Target, septation protein SpoVG from an unclassified Candidatus Omnitrophota organism: MDIEVSRMFKFDGDGPVKAMADIIIEGQFAVRGFKVVSGKKGLFVGAPARQGKDGKWYDSACAITDEAKQALTATVLKAYEEDGEN

Starting binder, a 64-residue minibinder: SRRREKWRYVKRLARKIDPDLLEQFEQVIAEMSGSPDADVEGLSDEQFDNVMSTFLAYLEEEAS

Co-folded model of the target and the binder:
């Protein structure tokens, strides 16, 4: 599954959310609002979500296989590090 | 407060351009503030300024 990052907006500072990213899947489908988040075990990728009436956040678009999740995470984090480190 | 007024302006602009972006902005604030309610008063001054500036940059690119 071909995933690419089309846009990235980085947050400066020490907050846990480091960036927002938009992706394109297979050159055909765009998903906006992925996040790069700093957790205790390092950076991870959060999916776009909607807030339910209970106040909790539920993913609106997410990887459903481990392979897709790993590919998405690797692609987004690589873009985050290359965009900010060049 | 000036924070709530600034956030209200950003929300209004995001809702006009793409309501799905507003949901994502609210999620970011909820994560940063540690509250599910996207409470901007829970952010430090540095966090608030950076987040608002970044949201506005996102919206300007979307509107162009």
């Amino acid at each position: 599954m071909d995933i690419e990052v089309s846009r990235m907006f980085k947050f400066d500072g020490d907050g846990p959310v480091k960036a927002m990213a938009d992706i394109i899947i297979e050159g055909q489908f765009a998903v906006r609002g992925f996040k790069v988040v700093s957790g205790k075990k390092g950076l991870f990728v959060g999916a776009p979500a909607r807030q339910g009436k209970d106040g909790k956040w539920y993913d609106s678009a997410c990887a459903i296989t481990d392979e897709a999740k790993q590919a998405l995470t690797a692609t987004v984090l690589k873009a985050y590090e290359e965009d900010g480190e060049n | 407060s000036r924070r709530r007024e600034k956030w209200r302006y950003v929300k209004r602009l995001a809702r006009k351009i793409d309501p799905d972006l507003l949901e994502q902005f609210e999620q970011v604030i909820a994560e940063m503030s540690g509250s599910p309610d996207a409470d901007v008063e829970g952010l430090s001054d540095e966090q608030f300024d950076n987040v608002m500036s970044t949201f506005l940059a996102y919206l300007e690119e979307e509107a162009s």

The site was mostly strand, with a loop running from target D12 to V17. Target F9, F11, V17 and M20 formed a hydrophobic patch, which the binder covered with F25, V28 and M32 from helix 2 and V51, T54, F55 and Y58 from helix 3. Around it, the target offered the basic residues R7, R32, K35 and R50, the acidic D22, and Q51 and W57. All structures and binding outcomes here were computed, and none was measured.

The first variant was F25N/E31D, and in the model it appeared to leave the binder worse at binding the target. Both positions lay in helix 2, where F25 had rested against target M20 and E31 against target V17. The variant could not be placed reliably, so its contacts were unknown. Losing an aromatic ring and adding two poor helix formers could each have hurt. The starting design remained the running best.

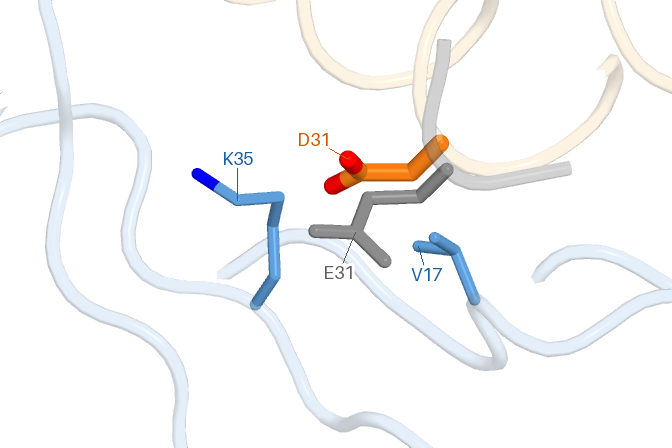
E31D with target V17 and K35, showing the old side chain in gray, the new one in orange and target residues in blue. Here and below, any dashes link polar atoms that lie close in one sampled model; a bond that most other predictions lack is treated as absent in the text.

F55R/E62R, in helix 3, was expected to weaken the complex. Binder F55 had lain against target F11, and binder E62 had formed salt bridges with target R7 and R32. The new binding geometry was too uncertain to read. A charge on the hydrophobic patch and an arginine facing other arginines were both plausible liabilities, and the pair was dropped.

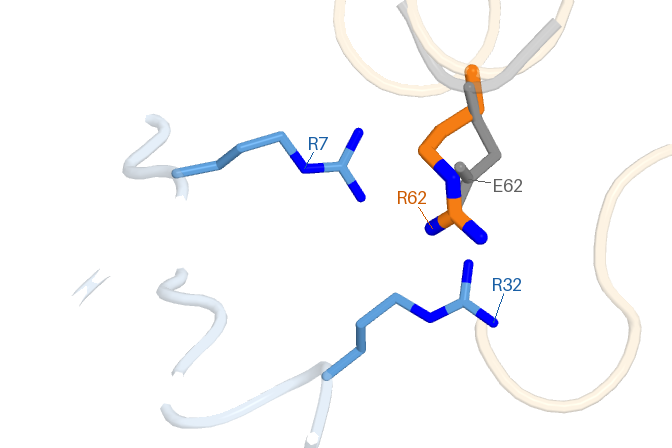
E62R with target R7 and R32, the variant overlaid on the earlier design's pose.

Versus the running best, the E31I variant was predicted to be much the stronger binder. Position 31 contacted target V17 both before and after, so the difference probably lay in the quality of that contact. Isoleucine offers valine a hydrocarbon surface, whereas glutamate brings a charge that is costly to shield from water. E31I was carried forward.

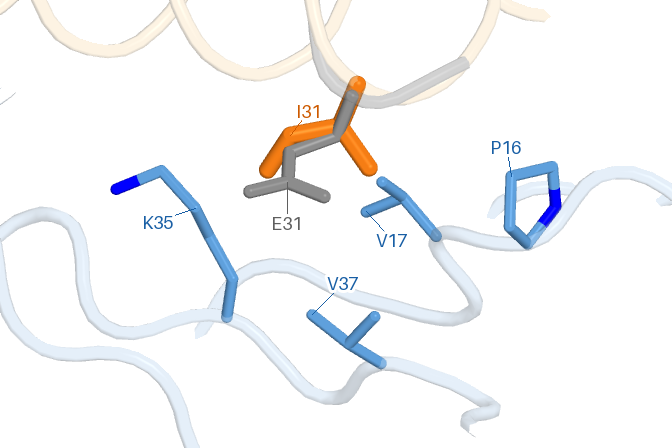
E31I with target P16, V17, K35 and V37.

Once M32Q was made, the binder was expected to grip the target about as tightly as the running best did. At the end of helix 2, methionine had touched target F11, P16 and V17. Glutamine lay against target G15 and V17 and hydrogen-bonded to the V17 backbone, while binder I31 picked up target P16. The polar gain seemed to offset the hydrophobic loss, and the edit was not kept.

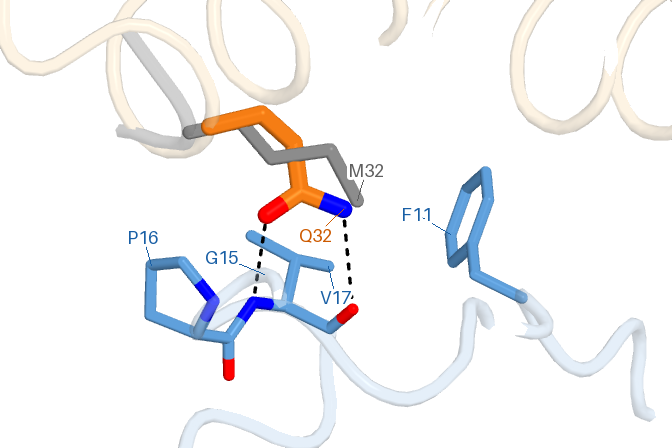
M32Q with target F11, G15, P16 and V17.

Next to the running best, the F25S variant was predicted to bind far worse. The binder's phenylalanine had met target M20, but serine made no lasting contact and the binder docked differently. This suggested that the ring helped seat helix 2, and it fitted the earlier result for the pair containing F25N. F25 stayed.

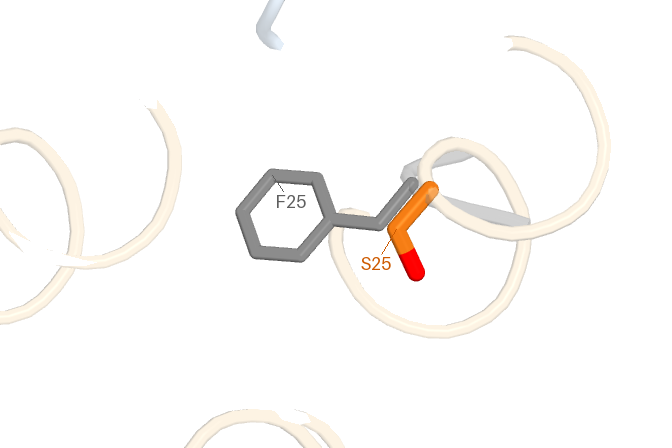
F25S, with the old binder overlaid on the new pose and no target residue near enough to draw.

With D37E adopted, the target would be held about equally tightly, according to the model. Binder D37, in the loop after helix 2, had only grazed target Q51, and glutamate made no persistent contact. The charge was conserved and there was apparently little to lose. The running best stood.

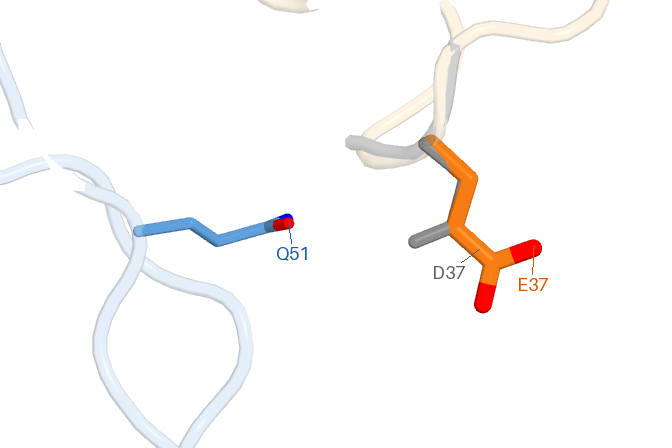
D37E with target Q51.

In the model, E26S appeared to leave the binder no better or worse at binding. Both side chains at this helix 2 position merely brushed target W57, so neither length nor charge seemed to matter much. The edit was left out.

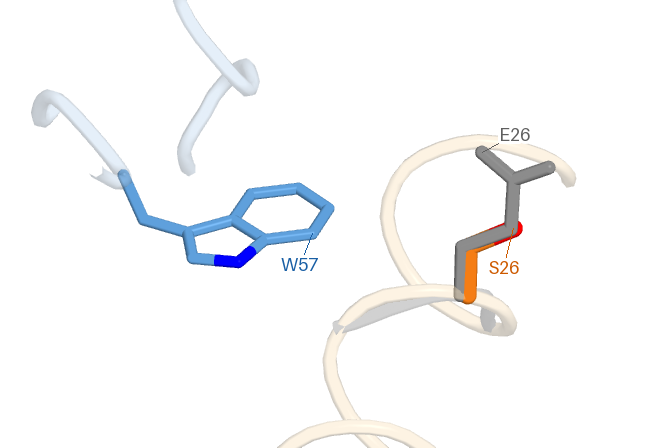
E26S with target W57.

L21R was expected to strengthen the complex. Leucine, early in helix 2, had not engaged the target. Arginine reached target F9 and R32 and formed a salt bridge with target D22, which probably outweighed the nearby positive charge of R32.

The neighbors shifted too. Binder F25 gained target F9, and binder Q24 traded target K35, P48 and A49 for contact with M20 and a hydrogen bond to the R32 backbone. L21R joined E31I in the running best.

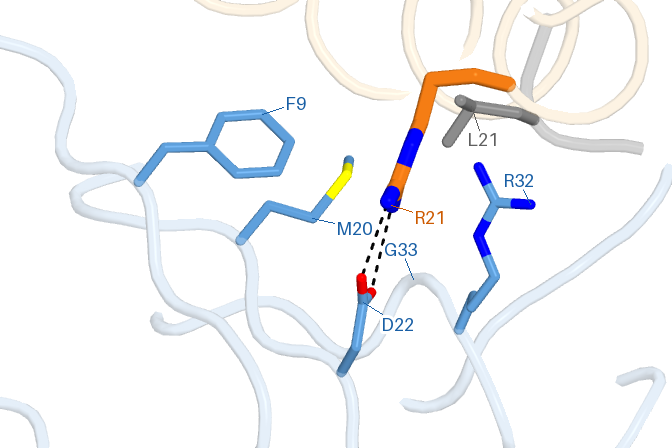
L21R with target F9, M20, D22, R32 and G33.

Versus the running best, the Q24D variant was probably the weaker binder. Aspartate kept target M20 and gained a salt bridge with target K35, but lost target G33 and the hydrogen bond to the R32 backbone. Among other shifts, binder F25 moved from target F9 to M20, and binder I31 lost target K35. The ion pair apparently did not pay for what the longer, neutral glutamine had provided, so Q24 stayed.

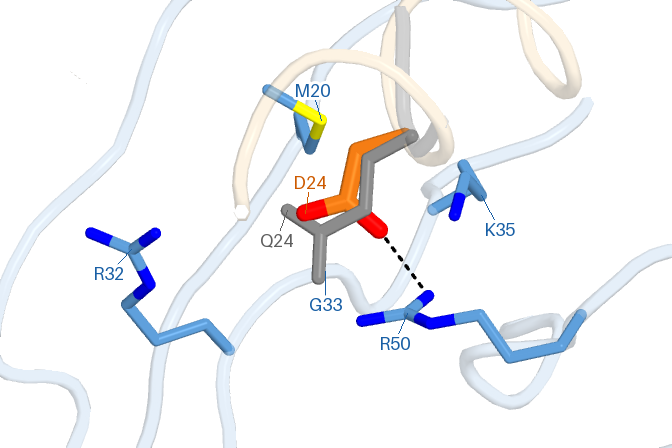
Q24D with target M20, R32, G33, K35 and R50.

Once M32Q was made again, now alongside R21, the binder was expected to grip the target more tightly than the running best did. Glutamine made the same local exchange as before, giving up target F11 and P16 for G15 and a hydrogen bond to the V17 backbone. This time binder N50 also gained target F11 and a hydrogen bond to the G13 backbone, and binder D37 hydrogen-bonded to target Q51. The glutamine's value thus seemed to depend on how the rest of the binder sat. M32Q was kept.

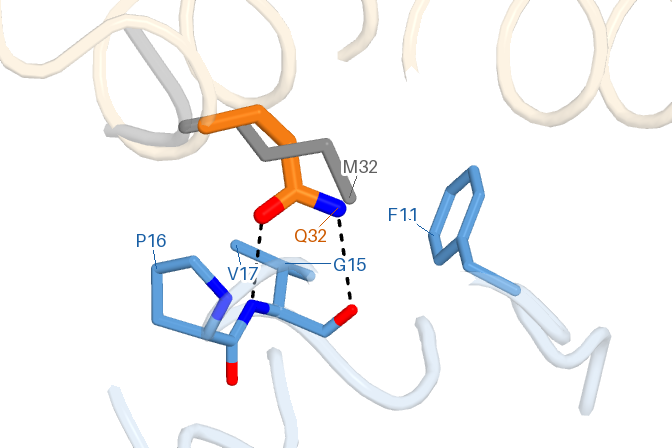
M32Q with target F11, G15, P16 and V17.

Next to the running best, the E23D variant was predicted to bind worse. Glutamate in helix 2 had lain along target R50 and W57, formed a salt bridge with R50 and hydrogen-bonded to the Q51 backbone. Aspartate only skimmed target A49, R50 and W57. It had the same charge but, one methylene shorter, probably lacked the reach. E23 was retained.

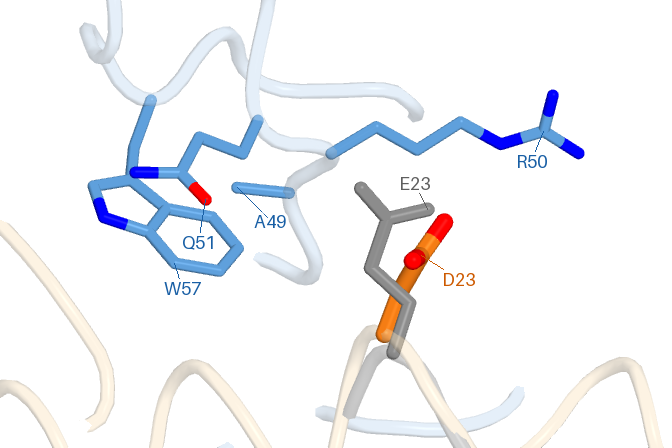
E23D with target A49, R50, Q51 and W57.

With E26I/A30E adopted, the target would be held more weakly in the model. Both helix 2 positions went from marginal to firm contact with target W57, and E30 added a hydrogen bond to it. However, the backbone of binder P36 lost its hydrogen bonds to target Q51 and W57, and binder F25 swapped target F9 for M20. The added bulk may have displaced better interactions, though neither edit could be singled out. Both were discarded.

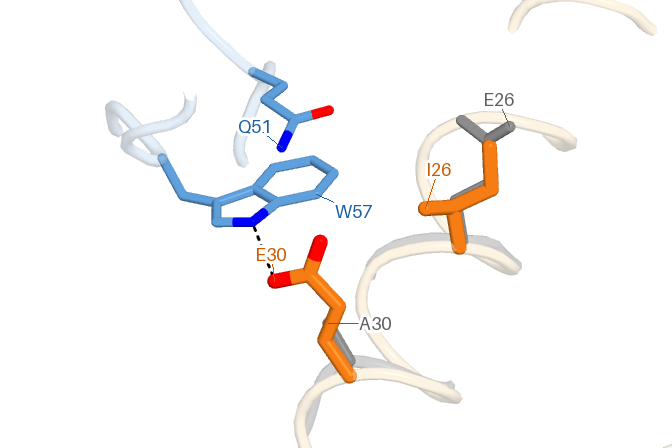
E26I/A30E with target Q51 and W57.

In the model, E23G/V28L appeared to leave the binder far worse at binding. Glycine gave up the links to target R50 and Q51 and kept only a trace of contact with W57. Leucine, mid-helix 2, kept target F11 and V17 and added M20, while binder N50 lost its hydrogen bond to the target G13 backbone. Given the E23D result and glycine's low helix propensity, E23G was the likelier cause, but V28L was never tested alone. Neither was kept.

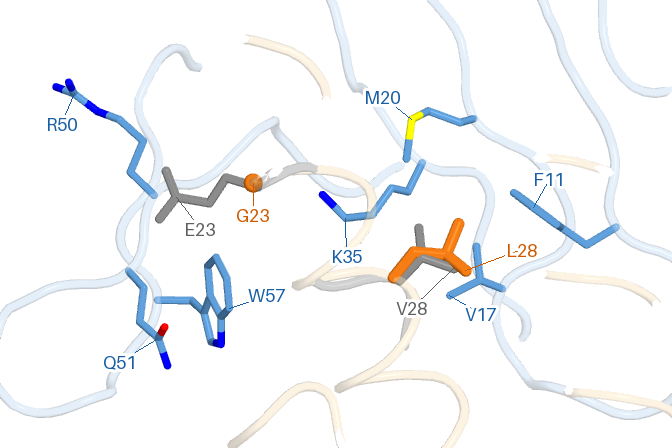
E23G/V28L with target F11, V17, M20, K35, R50, Q51 and W57.

E5A was expected to leave the complex essentially unchanged. This helix 1 position lay away from the target with either side chain, which would explain the indifference. The running best stood.

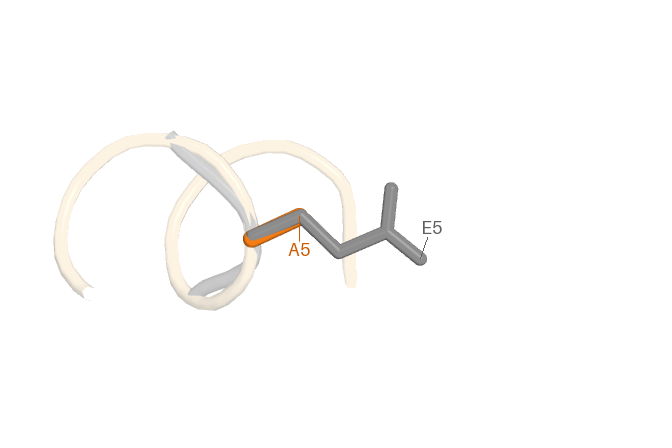
E5A, with no target residue near enough to draw.

Versus the running best, the D20N/I31L variant was probably the weaker binder. Binder D20, early in helix 2, had been in faint contact with target R32, and asparagine lost that. Leucine met target V17 and K35 just as isoleucine had. Binder Q27 gained contact with target K35, and binder F25 lost target F9. Removing an acid near a basic surface or reshaping position 31 could have been responsible, and the pair was dropped.

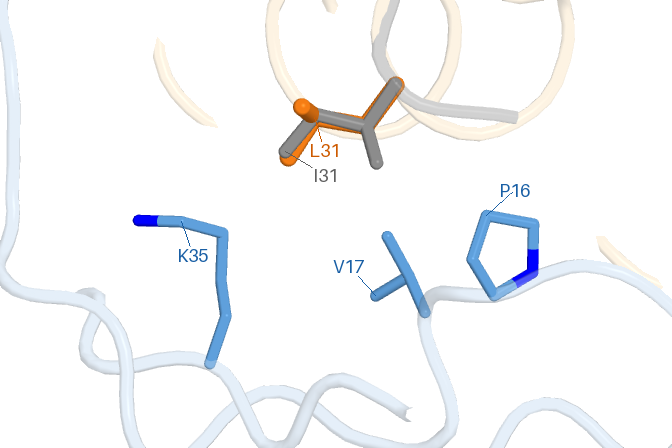
I31L with target P16, V17 and K35.

Once Q47T/A57R was made in helix 3, the binder was expected to grip the target more tightly than the running best did. Binder Q47 had grazed target G15, and threonine grazed both D14 and G15. Binder position 57 stayed clear of the target as either alanine or arginine. These contacts did not explain the gain or show which edit produced it. Both were carried forward.

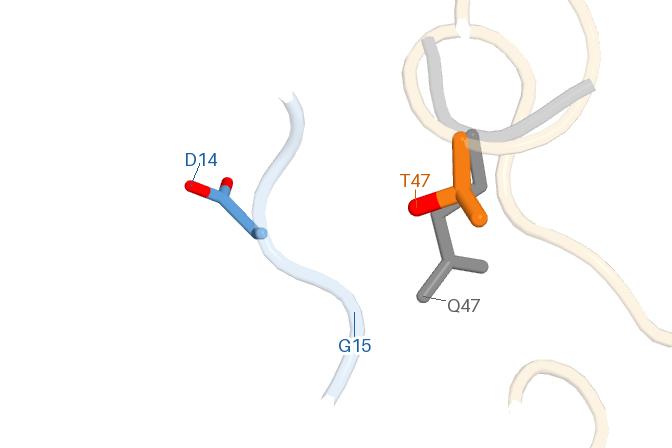
Q47T with target D14 and G15.

Next to this new running best, the E23D variant was again predicted to bind worse. Aspartate did keep the salt bridge with target R50 this time, but lost target W57 and the hydrogen bond to the Q51 backbone. Binder Q24 gained target G33, and binder F25 lost target F9. The ion pair alone seemed insufficient, so glutamate stayed.

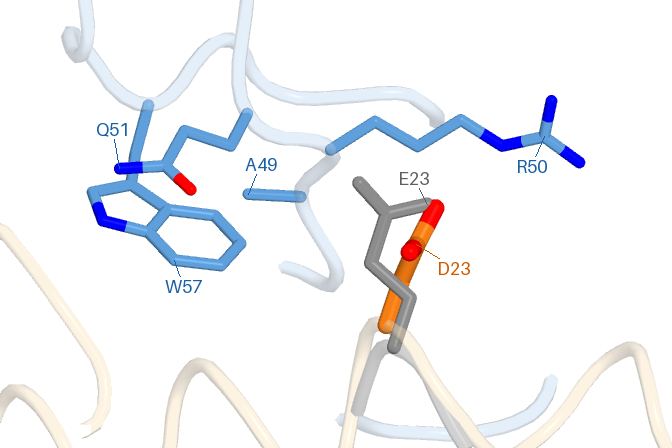
E23D with target A49, R50, Q51 and W57.

With L13R adopted, the target would be held about equally tightly, by prediction. Neither residue at this helix 1 position engaged the target. A hydrogen bond appeared between binder T47 and target D14, with no evident benefit, and the edit was not kept.

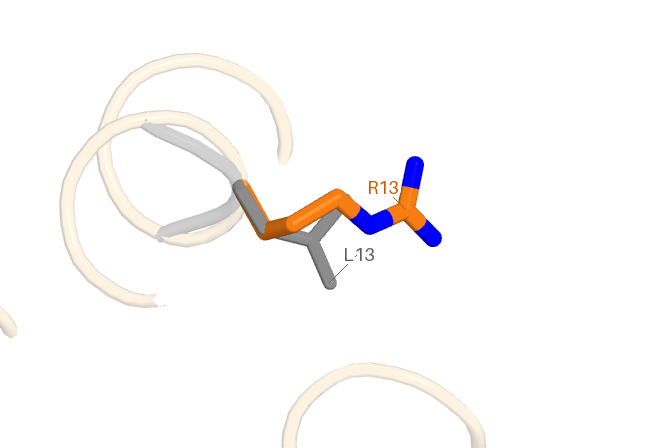
L13R, with no target residue near enough to draw.

In the model, E62D appeared to leave the binder far worse at binding. Near the end of helix 3, glutamate had formed a salt bridge with target R7. Aspartate paired with both target R7 and R32, but also came close to the acidic target D22. Binder R21 and F25 lost target F9, and binder E23 lost target W57, although new contacts formed from binder D20 to target R50, Q24 to G33 and F25 to M20. Repulsion and a shifted fit may have outweighed these gains. E62 stayed.

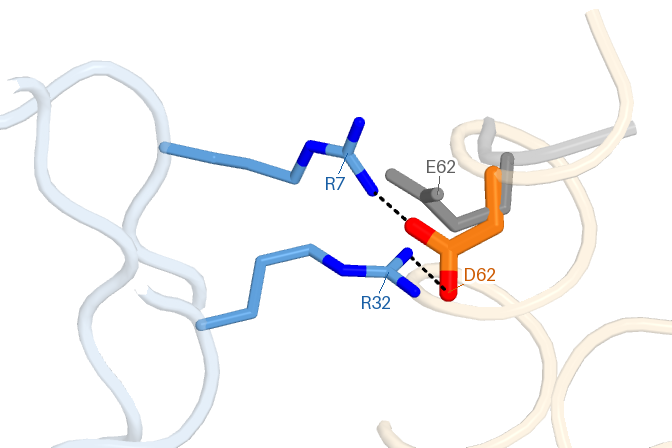
E62D with target R7 and R32, the old binder overlaid on the new pose.

The overall best design carried L21R/E31I/M32Q/Q47T/A57R. It had a confidently modelled interface and was predicted to bind far better than the start.

Final binder: SRRREKWRYVKRLARKIDPDRLEQFEQVIAIQSGSPDADVEGLSDETFDNVMSTFLRYLEEEAS

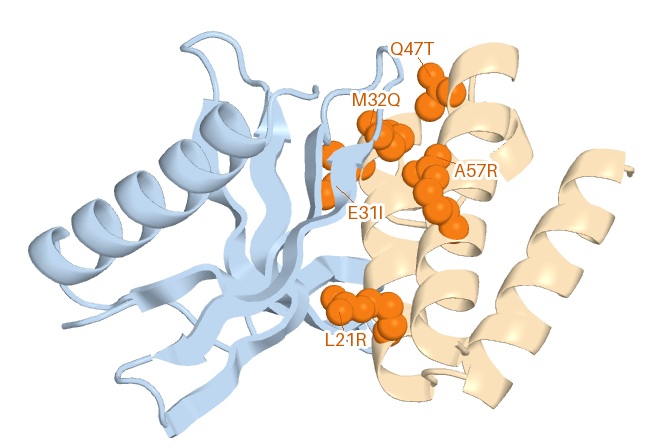
The whole final complex, with the target in pale blue, the binder in pale orange and side chains that differ from the start as orange spheres.

For this target, the predictions favored hydrophobic cover over its F9, F11 and V17. On the binder, that meant an aromatic ring at 25 and isoleucine in place of glutamate at 31, supported by V28, T54, F55 and Y58, none of which was varied alone. Binder F25 lost target F9 in several variants with weaker predicted binding, though that may have been a symptom of a poorer fit.

Around the patch, the predictions favored long polar side chains on the binder: arginine at 21 for target D22, glutamate at 23 for target R50 and the Q51 backbone, and glutamate at 62 for target R7. Glutamine suited 24 and, with R21 present, 32, hydrogen-bonding to the backbone of target R32 and V17 respectively. T47 and R57 were supported only as a pair, and the single edits at 5, 13, 26 and 37 made little difference.

The predictions argued against a small polar residue at binder position 25, against enlarging 26 and 30 together beside target W57, and against shortening 23, 24 or 62 to aspartate, even when the shorter side chain made a new salt bridge.